User: The target is a DNA-binding protein from Acinetobacter, with this sequence: MSRLTKLDRMTHAEKEAAKKEFWEAADNQTFPPETVAIVMHVSLPWLQKKRCEGGGIPFSKPHKRQVNYMKSDVLAYIEQNKMAHTA

The starting design is a 93-residue minibinder: MSFKEAFELLDSRFWEVEYSSNEKFLNTISSALEIILKNFEPKSEKEIEIKEFLREFAERVRDAIRKGNDSDKVEALKVWLNEVLDDMEAILQ

What is the site like?

Reply: It is rich in positive charge. It spans the target's N-terminal stretch from Met1 to Arg9, a helix carrying Pro45, Gln48 and Lys49, and a loop bearing Lys61, Lys64 and Arg65. All structures and interface effects described here are computed predictions, not measurements. Each variant is made from, and compared with, the best design so far, called the incumbent.

User: What does Y19F do, in the loop after the binder's first helix?

Reply: It is predicted to be deleterious. Tyr19 rests against the target's Arg51, Cys52, Phe59 and Lys61. Phenylalanine keeps the ring but lacks the hydroxyl, which suggests that the polar tip matters. The variant cannot be placed reliably on the target, so its contacts are unknown.

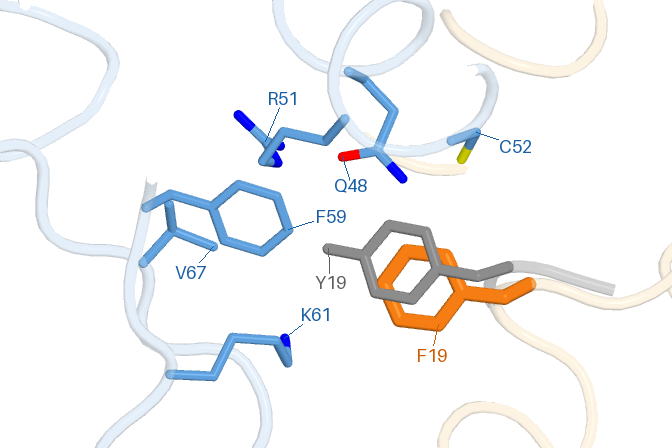
Y19F near target Arg51, Cys52, Phe59 and Lys61, with the old side chain gray, the new one orange and target residues blue. Each close-up shows one of several predicted models, with close polar atoms joined by dashes; only those that persist from model to model count as bonds in the text.

User: And E18A, next door?

Reply: The modelled interface deteriorates. Glu18 forms a hydrogen bond to target Gln48 and a salt bridge with target Lys61. Alanine can make neither, which may be why no dependable arrangement emerges.

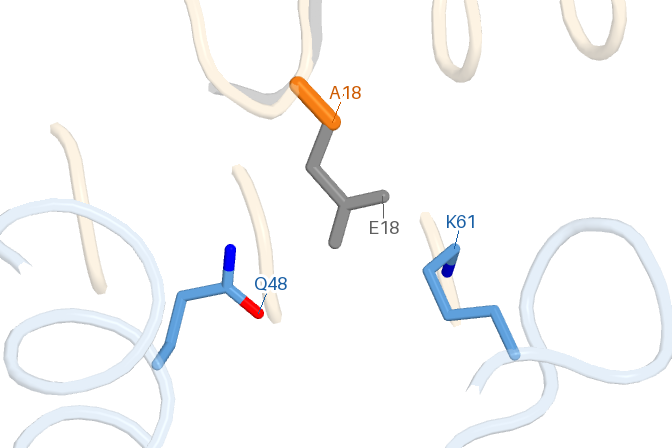
E18A, laid onto the incumbent's pose, with target Gln48 and Lys61.

User: What about Y19Q together with N82S in helix 4?

Reply: A predicted loss, with the binder's position uncertain. Glutamine is polar but lacks the ring that lies against target Arg51 and Phe59, while serine shortens a side chain touching target Arg65. Either could be responsible.

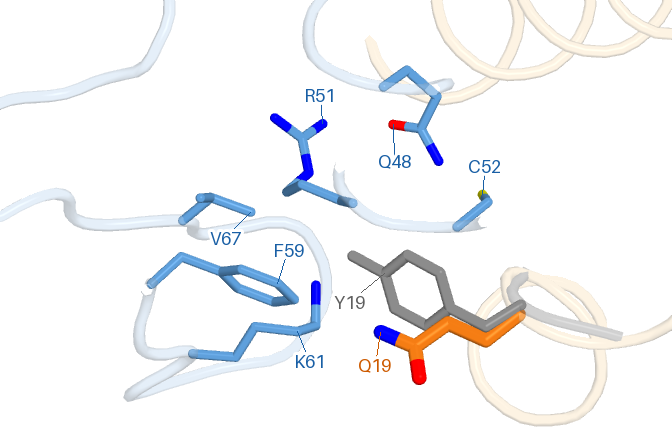
Y19Q, overlaid on the incumbent's pose, near target Arg51, Cys52, Phe59 and Lys61.

User: How does L85D in helix 4 fare?

Reply: It is expected to hurt. Leu85 lies against target Arg65, which already pairs with the binder's Asp11, Asp86 and Glu89. Another carboxylate plausibly crowds those charges while removing nonpolar support, though the new geometry is too uncertain to tell.

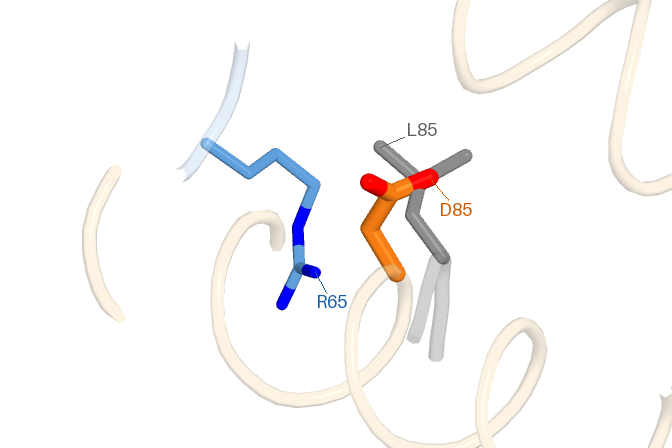
L85D beside target Arg65.

User: Suppose R60M in helix 3 is combined with V79I in helix 4.

Reply: The pair is predicted to be deleterious. Arg60 touches target Met1, and Val79 sits against target Leu44 and Pro45. Methionine removes a charge and isoleucine adds bulk, but their effects cannot be separated, and the complex is poorly defined.

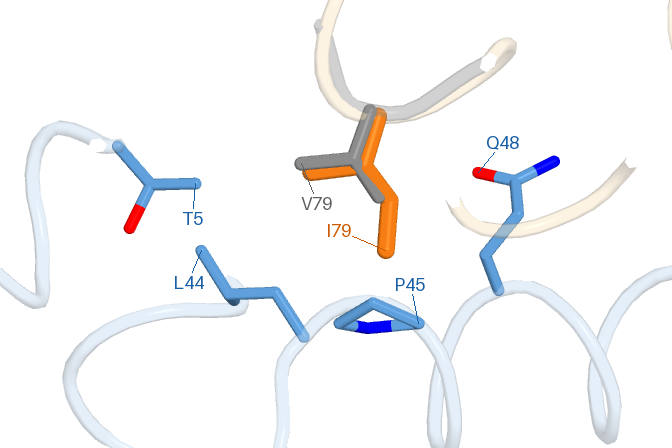
V79I, superposed on the incumbent's pose, with target Thr5, Leu44, Pro45 and Gln48.

User: What happens with E18S plus W80I in helix 4?

Reply: The modelled interface deteriorates, leaving no trustworthy placement. Serine is probably too short to reproduce Glu18's links to target Gln48 and Lys61, and isoleucine offers target Met1 less surface than the broad ring of Trp80. Both may contribute.

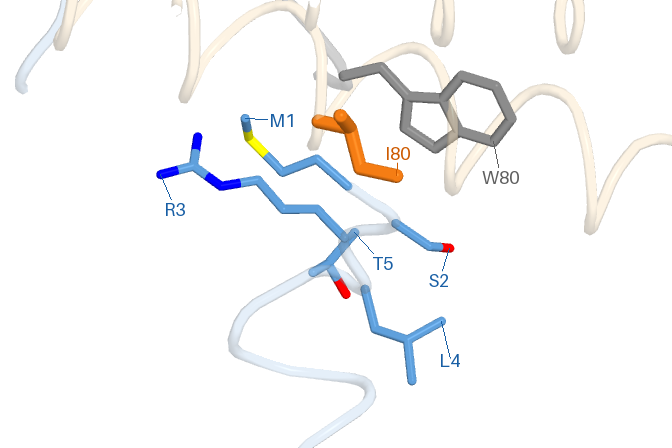
W80I with target residues Met1 through Thr5.

User: And D11E in helix 1 with E18Q?

Reply: Together they are expected to hurt. Asp11 forms a salt bridge with target Arg65, and glutamate keeps that charge but extends its reach. Gln18 keeps its predecessor's size but lacks the charge that pairs with target Lys61. Without a reliable complex, neither can be singled out.

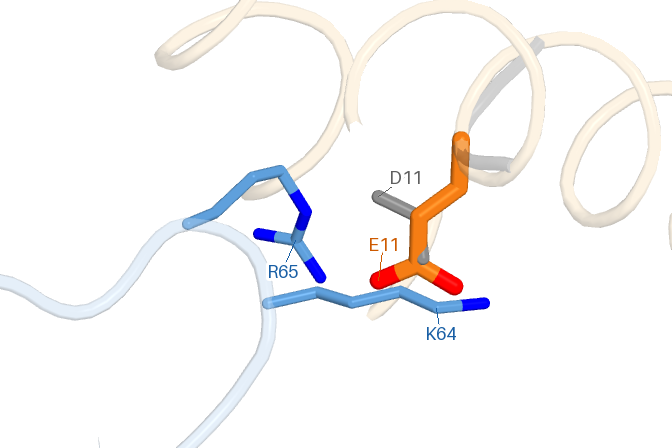
D11E, laid onto the incumbent's pose, with target Lys64 and Arg65.

User: What does N82A do by itself?

Reply: It gives a predicted loss. Asn82 is among the binder side chains surrounding target Arg65, and trimming its amide may leave that arginine less well supported. Where this variant sits is unresolved.

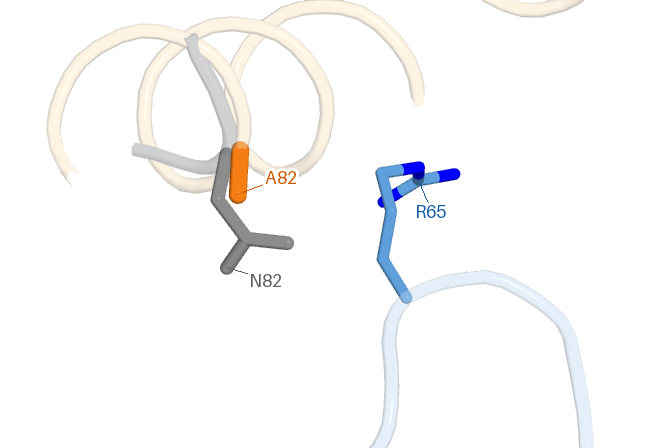
N82A next to target Arg65.

User: How about D11W?

Reply: It is predicted to be deleterious. Tryptophan can stack on arginine, but it gives up Asp11's salt bridge with target Arg65 and needs far more room. Either might explain why the binder finds no clear position.

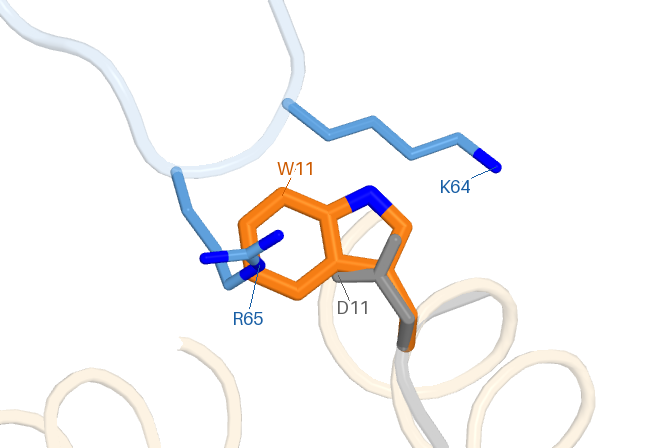
D11W, overlaid on the incumbent's pose, with target Lys64 and Arg65.

User: And R60F?

Reply: The modelled interface deteriorates, and the docking is uncertain. Arg60 lies against target Met1, ordinarily a reasonable partner for phenylalanine. Since the variant containing Met60 also loses, arginine's charge or reach may be useful here.

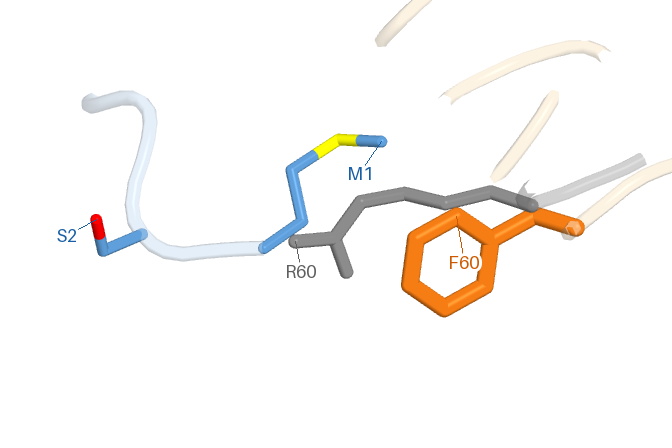
R60F near target Met1 and Ser2.

User: What about K24E in helix 2 with K73E in helix 4?

Reply: A predicted loss, so the starting design remains the incumbent. Neither lysine touches the target consistently, and the variant has no well-defined placement. Contacts do not explain this result, but adding negative charge is evidently no guarantee against a basic site.

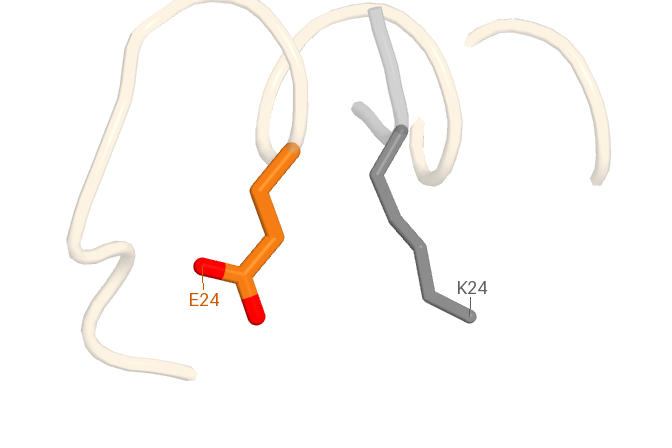
K24E, with no target residue close enough to be drawn.

User: What does E75Q in helix 4 do?

Reply: It brings a large predicted gain and becomes the incumbent. Glu75 rests on target Gln48 and Lys49. Gln75 keeps those contacts and also reaches target Pro45, as the binder's Ala76 now does. A neutral amide is probably easier to bury against this helix than a carboxylate, even with a lysine nearby, allowing a closer fit.

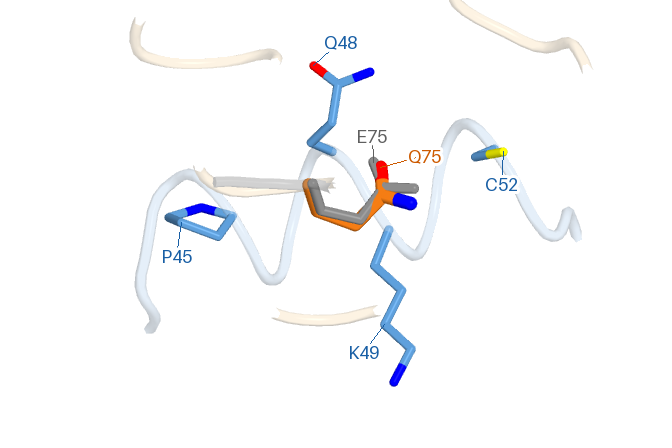
E75Q with target Pro45, Gln48, Lys49 and Cys52.

User: With Gln75 in place, what about S12D in helix 1?

Reply: The modelled interface improves. Ser12 only grazes target Lys64, whereas Asp12 forms a salt bridge with it. This added charge has a specific partner, which likely accounts for the benefit. The substitution is carried forward.

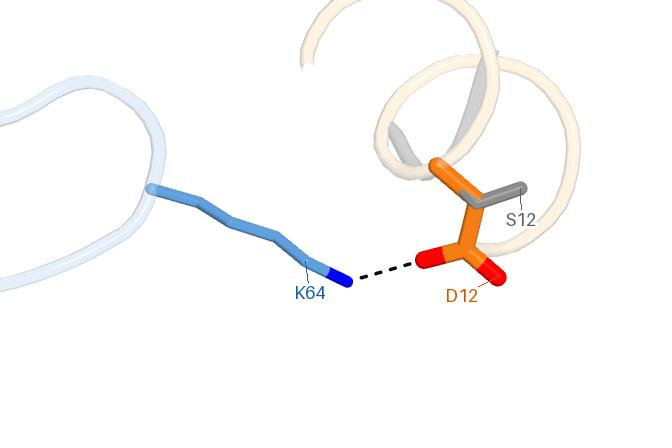
S12D beside target Lys64.

User: How do W15E in helix 1 and E83D in helix 4 fare together?

Reply: They are predicted to be beneficial, and both join the incumbent. Trp15 lies against target Lys61 and Lys64; Glu15 still touches Lys64 and forms a salt bridge with Lys61.

Asp83 retains Glu83's contact with target Thr5 and its hydrogen bond to the backbone of target Lys6. It gives up packing against Lys6, but also avoids the like charge of target Glu34. Elsewhere, binder Glu56 now touches target Met1 and hydrogen bonds to target Ser2. Better charge matching is a plausible cause, though neither substitution can be credited alone.

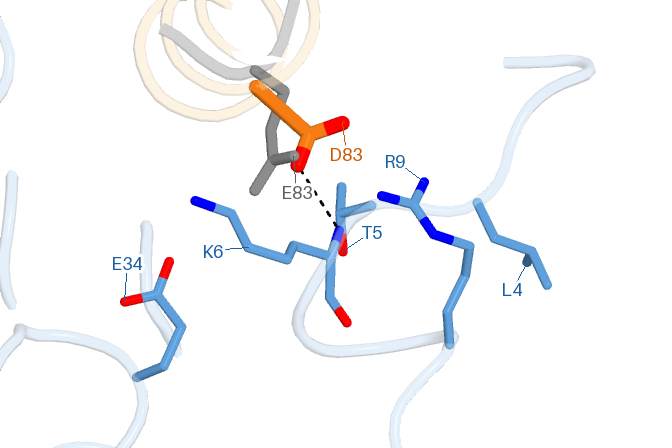
E83D with target Leu4, Thr5, Lys6, Arg9 and Glu34.

User: What about F53I in helix 3?

Reply: It is expected to hurt, and the incumbent stands. Phe53 lies against target Met1 and Arg3, while Ile53 merely brushes Arg3. Binder Glu56 loses its contacts with target Met1 and Ser2, and binder Asp83 comes close to target Glu34. The ring may help position the target's N-terminus for these neighbours.

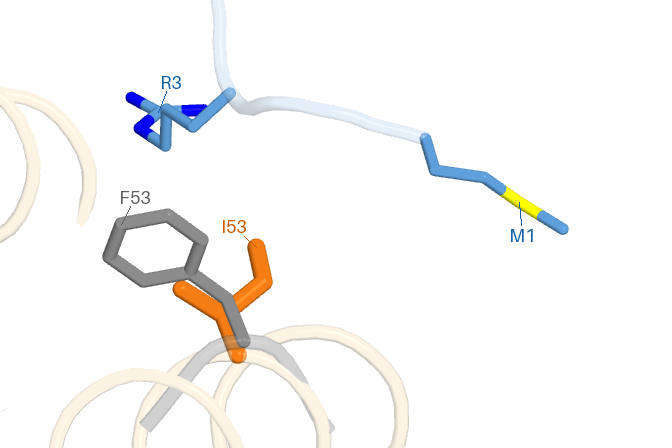
F53I with target Met1 and Arg3.

User: And W80Y?

Reply: It is predicted to be neutral. Trp80 spans target Met1, Arg3, Leu4 and Thr5, while Tyr80 keeps only Met1 and Thr5. A smaller aromatic ring apparently suffices, but it offers no advantage, so Trp80 stays.

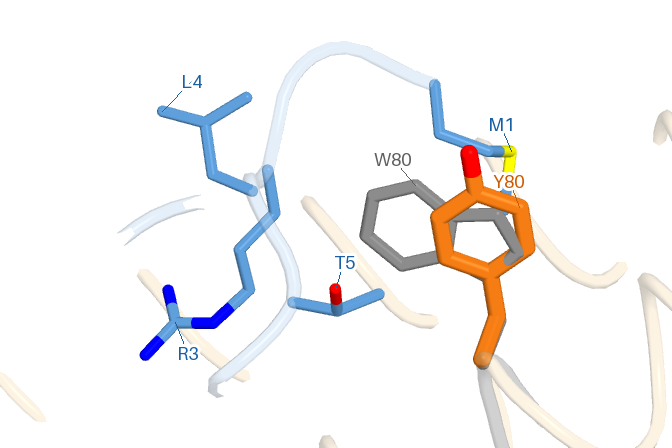
W80Y with target Met1, Arg3, Leu4 and Thr5.

User: What does D72W in helix 4 do?

Reply: The modelled interface fares about the same, so Asp72 is retained. Its salt bridge with target Lys49 gives way to tryptophan packing against target Trp46 and Lys49, while binder Ala76 loses touch with target Pro45. These changes may roughly cancel.

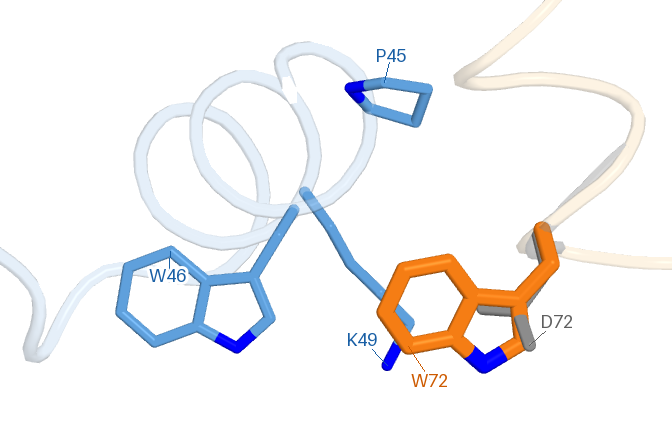
D72W with target Pro45, Trp46 and Lys49.

User: Which design comes out best overall?

Reply: The one carrying S12D, W15E, E75Q and E83D. It shows a large predicted gain over the start, and its interface is modelled with confidence. Its sequence is: MSFKEAFELLDDRFEEVEYSSNEKFLNTISSALEIILKNFEPKSEKEIEIKEFLREFAERVRDAIRKGNDSDKVQALKVWLNDVLDDMEAILQ

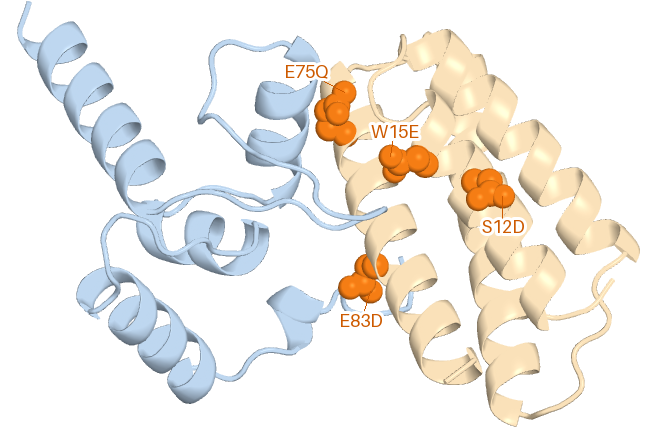
The whole final complex, with the target pale blue, the binder pale orange and side chains that differ from the start as orange spheres.

User: What does this target want from a binder?

Reply: Against the target's helix, the predictions favor a neutral amide at binder position 75, the clearest single gain, with compact Ala76 and Val79 beside target Pro45.

At the basic loop, they favor acids with definite partners: binder Asp12 for target Lys64, and binder Glu18, probably with Glu15, for target Lys61. Binder Tyr19 is best kept with its hydroxyl, which may matter because Tyr19 hydrogen bonds to target Arg51 in the final model. Target Arg65 appears to need both charge and packing, supplied by the binder's Asp11, Asp86 and Glu89 and by its Phe7, Phe14, Asn82 and Leu85.

Along the target's N-terminus, they favor binder Phe53 and Arg60, with tryptophan or tyrosine at 80. The shorter acid at 83 may help by staying clear of target Glu34.

They disfavor trimming binder positions 18, 53 or 82, placing a bulky ring at 11 or 60, replacing Leu85 with an acid, and adding negative charge without a partner. Apart from position 53, those warnings come from variants with uncertain geometry, so the reasons behind them remain tentative.